The starting design is a 67-residue minibinder that lays its first strand, and the loop that follows, against a helix and two loops of an endoribonuclease from Pseudomonadota.

Target sequence: MAQITKVKSGSILEDRESYSRVVAVDNWIFMSLTAGRDYKTRKMPETAVGQAEQAFRNVEGALASVGATLGDVVRSRVFIPRQSDVVDVMGFIGERFRGIDPASCVTCSPLGGPEYLFEIEITAYRGAGEQEQKRLTISL

Starting binder sequence: RVEAFFLSSPDENVTVVLRLERPDGSKTILLGPVNLDDEDAIEAFARAFVEEAGDEDLFEEVLDLLR

Backbone model:
Amino acid sequence: MAQITKVKSGSILEDRESYSRVVAVDNWIFMSLTAGRDYKTRKMPETAVGQAEQAFRNVEGALASVGATLGDVVRSRVFIPRQSDVVDVMGFIGERFRGIDPASCVTCSPLGGPEYLFEIEITAYRGAGEQEQKRLTISL
Amino acid sequence: RVEAFFLSSPDENVTVVLRLERPDGSKTILLGPVNLDDEDAIEAFARAFVEEAGDEDLFEEVLDLLR
């Protein structure tokens, strides 16, 4: 029987729209789409890279609530509304995920409002960053 | 050493996660709502964390993260 944990962060939208910040099913961790709002200051950074920096901190906090870290991330889905922001944002993400190397999807799509310049959906497996991993390089 | 994360701000409170990870891999985590404009609430949350961690020397560091 699977152990299921659902974490809500106190957002009114989580209650109104019936979703959780994080759902863990045993060691599999699924996060809702996460924006780069700074909840300490209640402000949205003005740049896409600034929002990505904050979104990664918000992701780290949500993963911590279920005993996981960025090192445990195995898949990311990245949403960047403006094509012109892709190079700078993905440069930042490349640094943040160095050595972690999750499977990745990057798309340029509208988000929930004009102030949103970046959001990310994270899938993790608790403990993956501490486990031995096979790393292969192939030629195609 | 101690990290603070802020997950939402639904009202006058902010949902805060404090995490300490020690060199041996052990962790102390405290999550809860905190009114960051209320010094007594900040001190109470910081005190709860250092008690859970068993390390009074962390108190000022945690206060600085919440302020």

The binder's Phe5 and Leu7 rest on the target helix around Gly61, while its Phe6 meets the target's Tyr39 and Lys40. Binder residues 8 to 11 run past the target's Ser9, Gly10 and Arg42. All structures and changes in binding described here come from computation, not experiment. Each step is compared with the baseline, the best design so far.

The first step puts tyrosine in place of Leu66, which grazes the target's Lys40 from the binder's second helix. Predicted affinity decreases. The variant has no reliably modelled pose, so the cause is unclear.

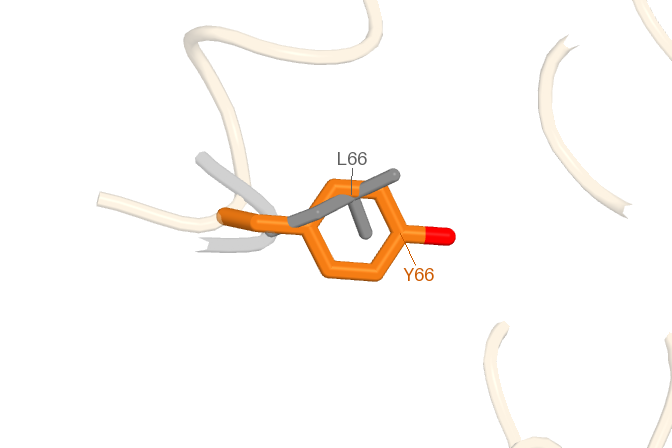
Tyrosine in place of Leu66, with the old side chain gray and the new one orange; target residues, blue in close-ups, are too distant to appear here. Each close-up shows one of several predicted models, with close polar atoms joined by dashes; the description keeps to bonds found in a majority of the models.

Next come isoleucine in place of Ser9, a loop residue lying against the target's Arg42, and tryptophan in place of Arg67, which brushes the target's Lys40. Computed binding goes down. The pose is uncertain, and neither swap can be singled out.

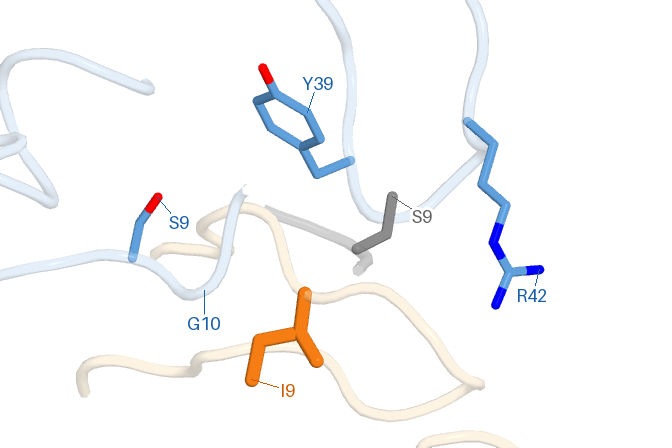
Isoleucine in place of binder Ser9, with target Ser9, Gly10, Tyr39 and Arg42.

Glycine goes in place of Asp11, a loop residue whose backbone hydrogen-bonds to the target's Arg42. Predicted affinity increases, and this design becomes the baseline. The backbone bond survives, and binder Ser8 gains a hydrogen bond to target Ser9. Glycine allows backbone angles that other residues find costly, so it may let the loop settle with less strain.

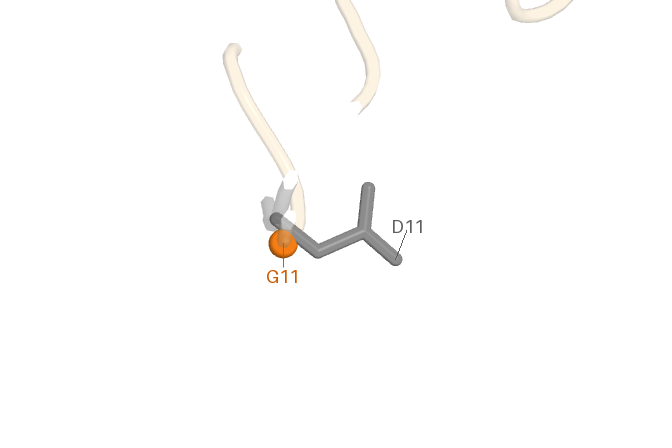
Glycine in place of Asp11, with no target residue near enough to draw.

Tyrosine is tried in place of Ser9, which now hydrogen-bonds to the backbone of target Tyr39 and both bonds to and leans on target Arg42. The variant is predicted to bind worse. The ring lies against the target's Arg37, Tyr39 and Arg42, but the hydrogen bonds are gone, and the extra packing apparently does not repay their loss.

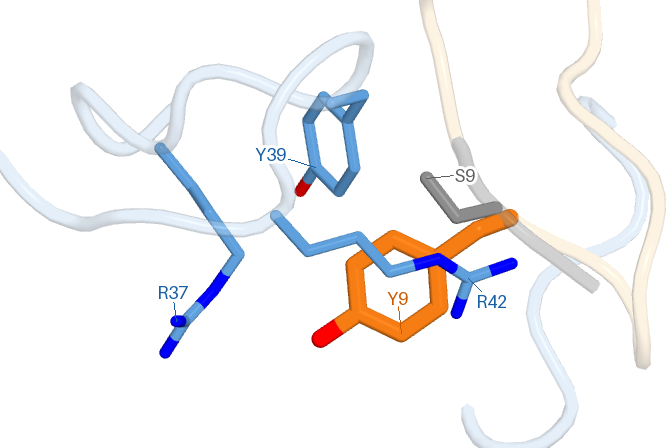
Tyrosine in place of Ser9, with target Arg37, Tyr39 and Arg42.

The following step pairs phenylalanine in place of Leu7, which sits on the target's Gly61 and Ala62, with aspartate in place of Gly11, the backbone partner of target Arg42. Computed binding goes down sharply, and no dependable pose emerges. Aspartate undoes the earlier gain and the ring may crowd the helix, but this step cannot separate the two.

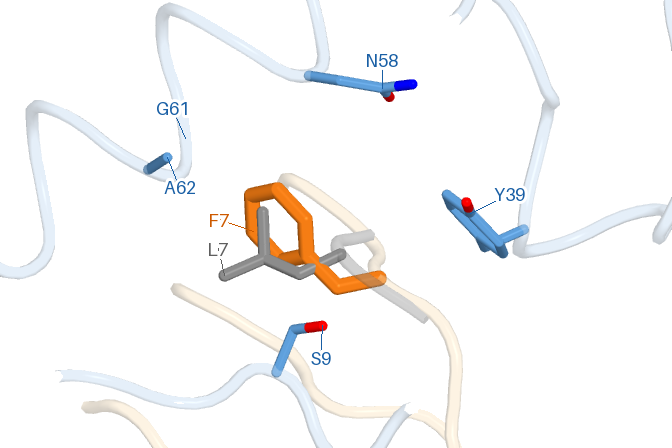
Phenylalanine in place of Leu7, with target Asn58, Gly61 and Ala62 among its neighbors.

Tryptophan in place of Asn13 alters a loop residue at the fringe of the target's Arg42. Predicted affinity decreases. The indole makes only glancing contact, and binder Ser9 loses its bond to the backbone of target Tyr39, which suggests that the added bulk disturbs the loop.

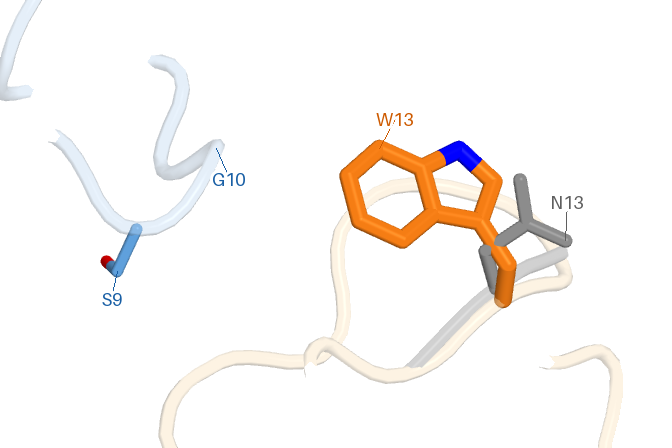
Tryptophan in place of Asn13, with target Ser9 and Gly10.

Two strand swaps follow: alanine in place of Ser8, which touches and hydrogen-bonds to target Ser9, and arginine in place of Glu21, which has no lasting target contact. The pair is predicted to bind better, and both join the baseline. Ala8 fits against the target's Ser9 and Ser11, while Arg21 just reaches its Thr69. A methyl group may be cheaper to bury than a hydroxyl, or the charge reversal may help; the credit cannot be divided.

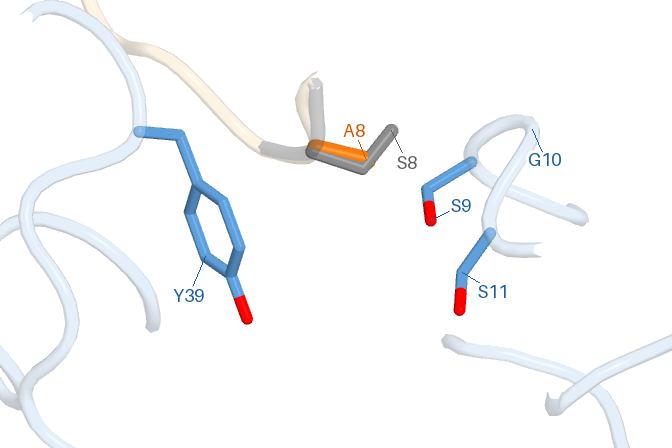
Alanine in place of Ser8, with target Ser9, Gly10, Ser11 and Tyr39.

Isoleucine is put in place of Gly11, whose backbone bonds to the target's Arg42. Predicted affinity decreases steeply. No trustworthy pose is available, but a branched side chain would plausibly resist a loop shape that glycine adopts easily.

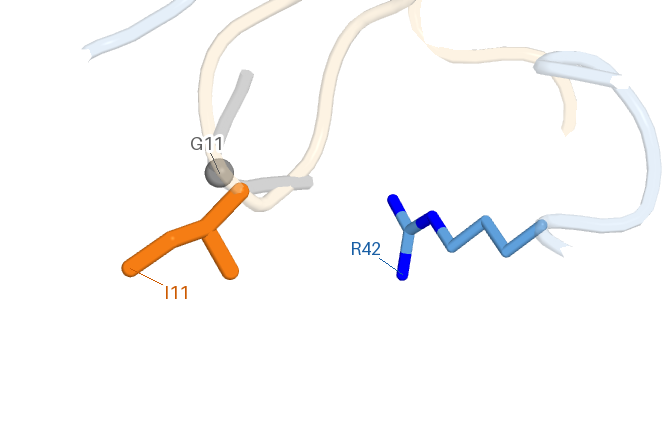
Isoleucine in place of Gly11, with target Arg42.

Another step combines tryptophan in place of Phe6, which lies on the target's Tyr39 and Lys40, with glycine in place of Ile29, a third-strand residue skimming the target's Ala64 and Gly67. Computed binding goes down. Trp6 keeps the same partners, Gly29 loses touch, and binder Phe5 and Val17 gain packing on the target helix. These contacts do not explain the decline, though glycine may weaken the binder's sheet.

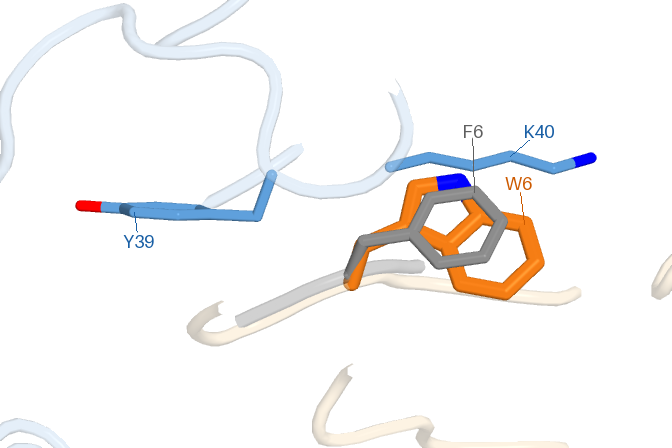
Tryptophan in place of Phe6, with target Tyr39 and Lys40.

Glutamate goes in place of Ala8, which nestles against the target's Ser9 and Ser11. The design is predicted to bind far worse. Glu8 hydrogen-bonds to both serines, but binder Ser9 loses its bonds to target Tyr39 and Arg42, and binder Leu7 leaves target Gly61. The long, charged side chain seems to displace its neighbors.

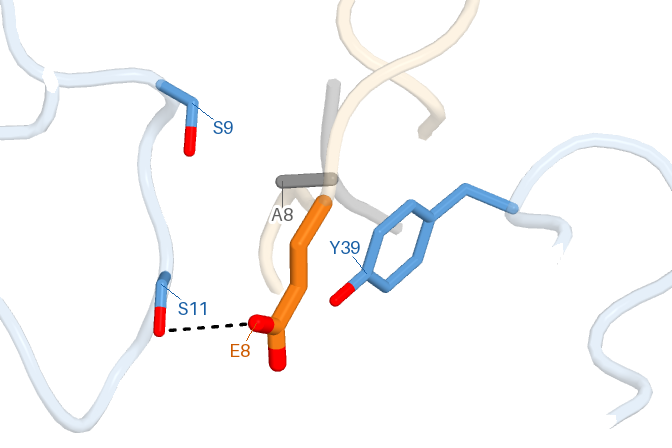
Glutamate in place of Ala8, with target Ser9, Ser11 and Tyr39.

The same swap, glutamate in place of Ala8 beside those serines, is then joined by glutamate in place of Leu36, a loop residue lightly touching the target's Lys40. Predicted affinity again decreases greatly. Glu36 stays marginal, and Glu8 now also bonds to target Tyr39, while binder Ser9 loses its own bond there and its packing on target Arg42. Crowding at position 8 is the likely common cause.

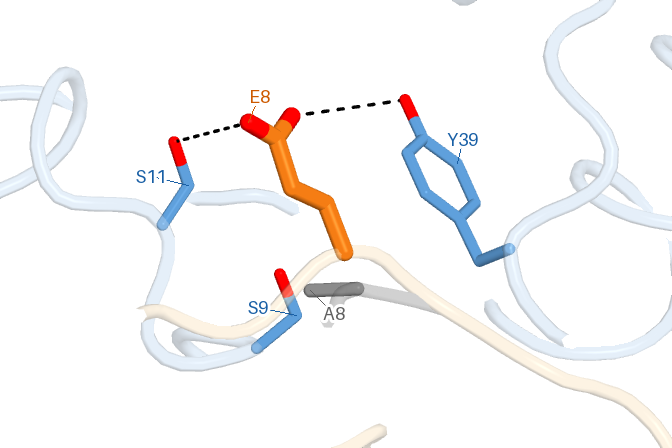
Glutamate in place of Ala8 in the paired variant, with target Ser9, Ser11 and Tyr39.

Arginine in place of Phe5, which covers the target's Glu60 and Gly61, comes with tyrosine in place of Arg67, at the edge of target Lys40. Computed binding goes far down, leaving no credible pose. Losing a flat aromatic face on the helix could be responsible, despite the nearby negative charge, but the swaps are not tested apart.

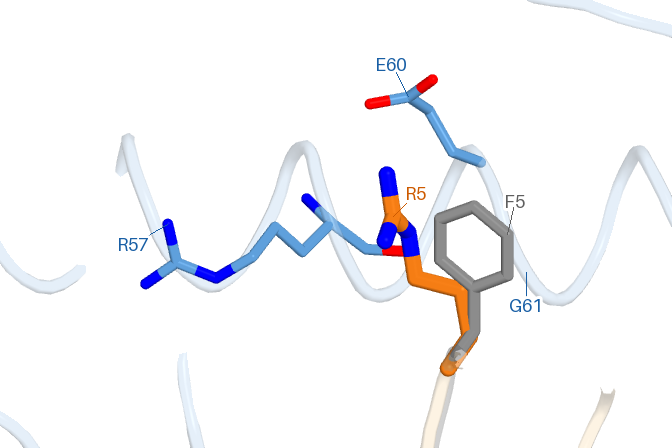
Arginine in place of Phe5, overlaid on the earlier design's pose, with target Arg57, Glu60 and Gly61.

With serine in place of Gly11, the series returns to the loop backbone that bonds to target Arg42. Predicted affinity decreases markedly. That bond persists, so contacts offer no explanation. Aspartate, isoleucine and serine all trail glycine, which points to a need for backbone freedom.

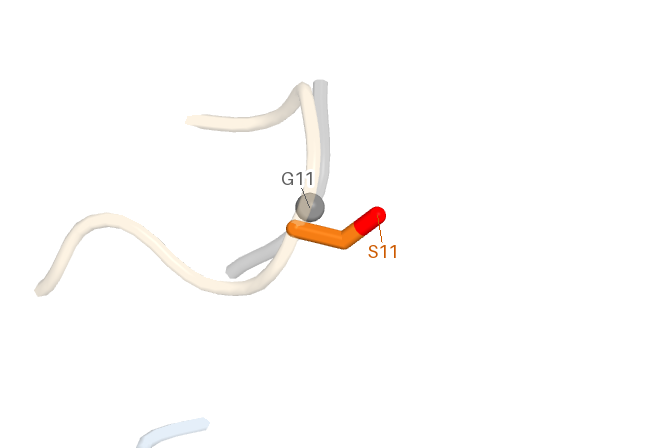
Serine in place of Gly11, with no target residue within drawing range.

The next swaps are glutamate in place of Phe6, the partner of target Tyr39 and Lys40, and histidine in place of Leu36, which only skirts that lysine. This variant is predicted to bind much worse and cannot be placed with confidence. Glutamate would be a poor substitute for a ring against tyrosine and the lysine's hydrocarbon stem, although histidine may contribute.

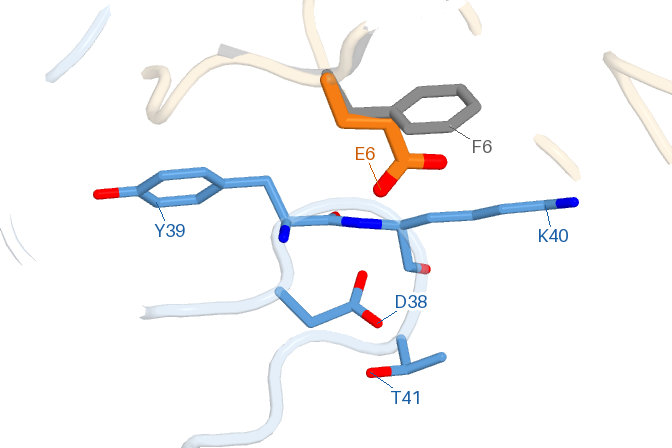
Glutamate in place of Phe6, overlaid on the earlier design's pose, with target Asp38, Tyr39, Lys40 and Thr41.

Glutamine is tried in place of Pro10, the loop residue resting on the target's Gly10. Computed binding goes down. Glutamine hardly reaches that glycine, and binder Ser9 loses its hold on target Tyr39 and Arg42. Proline's rigid ring probably helps position its neighbor.

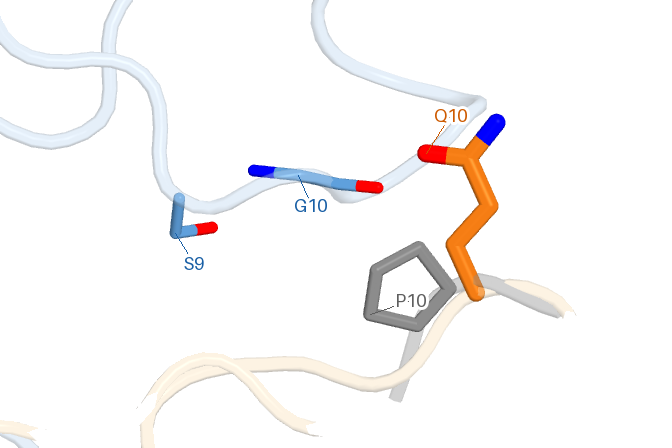
Glutamine in place of Pro10, with target Ser9 and Gly10.

On the second strand, phenylalanine goes in place of Arg19, which loosely touches the target's Glu60, Ala64, Ala68 and Thr69. Computed binding goes up, and the swap enters the baseline. Phe19 settles on Ala64 and Thr69, while binder Phe5 and Val17 also close onto Ala64, the valine reaching target Ser65 too. The methyl groups of this patch likely suit a nonpolar ring better than a flexible, charged chain.

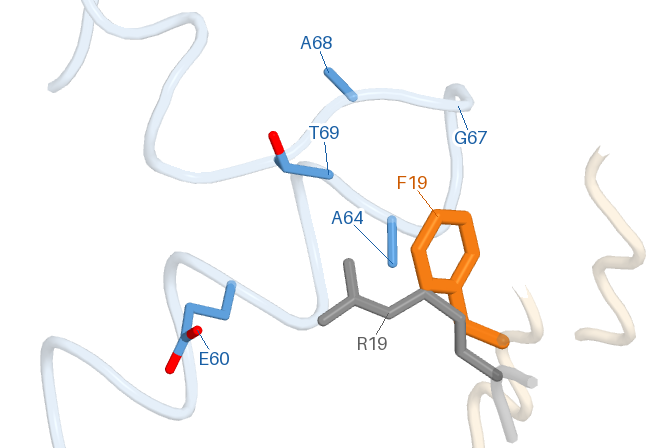
Phenylalanine in place of Arg19, with target Glu60, Ala64, Gly67, Ala68 and Thr69.

Phenylalanine in place of Leu7, over the target's Gly61 and Ala62, is now tested alone. Predicted affinity decreases by a wide margin. The ring keeps those partners and adds the target's Ser9 and Asn58, but binder Ala8 shifts from that serine to target Tyr39, and binder Ser9 loses its hydrogen bonds. The larger side chain appears to wedge the strand out of position.

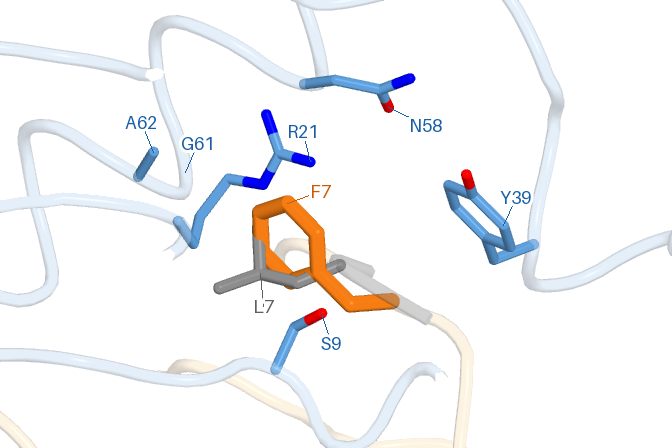
Phenylalanine in place of Leu7, with target Ser9, Arg21, Tyr39, Asn58, Gly61 and Ala62.

Isoleucine in place of Pro10, on target Gly10, is combined with tyrosine in place of Phe19, on target Ala64 and Thr69. The pair is predicted to bind far worse. Ile10 still meets Gly10, but binder Ser9 and Asn13 lose backbone bonds to target Arg42, and Tyr19 keeps only Ala64. A reshaped loop, the added hydroxyl or both may be responsible.

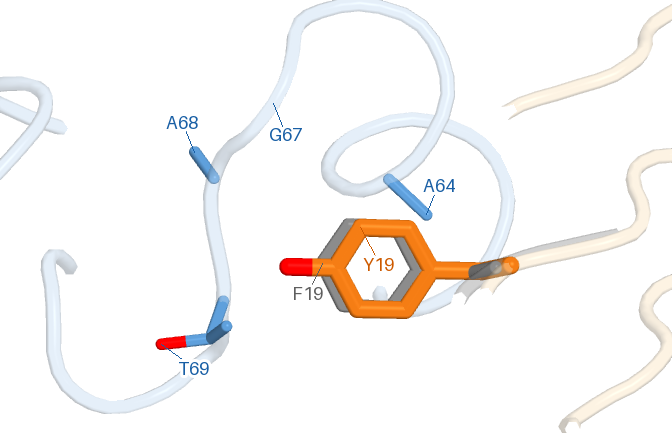
Tyrosine in place of Phe19, with target Ala64, Gly67, Ala68 and Thr69.

The best design overall carries alanine in place of Ser8, glycine in place of Asp11, phenylalanine in place of Arg19 and arginine in place of Glu21. It is predicted to bind far better than the start, with a confidently modelled interface.

Final binder sequence: RVEAFFLASPGENVTVVLFLRRPDGSKTILLGPVNLDDEDAIEAFARAFVEEAGDEDLFEEVLDLLR

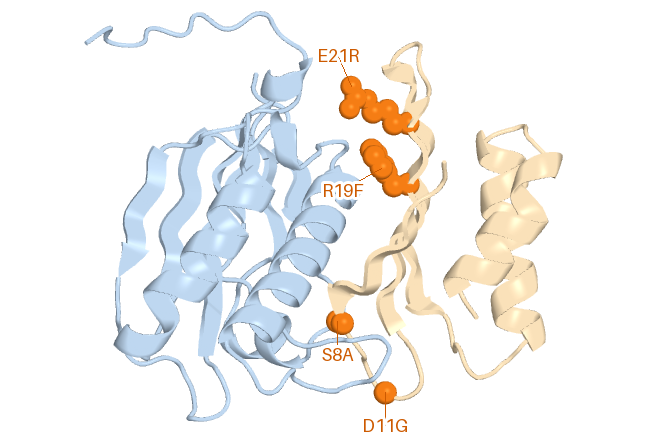
The whole final complex, with the target pale blue, the binder pale orange and the side chains that differ from the start as orange spheres.

Against this target, the predictions favor a nonpolar face over the helix from Glu60 to Ser65 and the adjoining Thr69, supplied by the binder's Phe5, Leu7, Val17 and Phe19, together with Phe6 against the target's Tyr39 and Lys40. They also favor a compact, precisely shaped turn in the binder: a small residue at 8, serine at 9 to hydrogen-bond with target Tyr39 and Arg42, proline at 10 and glycine at 11. In the final model, binder Thr15 and Lys27 bond to the target backbone and binder Arg21 forms a salt bridge with target Glu130, though none is tested alone.

The predictions disfavor extra bulk at binder positions 7, 8, 9 and 13, and every tested alternative at 10 and 11. Charged replacements for Phe5 and Phe6 also look unpromising, on the evidence of paired swaps. Above all, they favor preserving the hydrogen bonds of binder Ser9, since the variants that gain contacts while breaking those bonds are predicted to bind worse.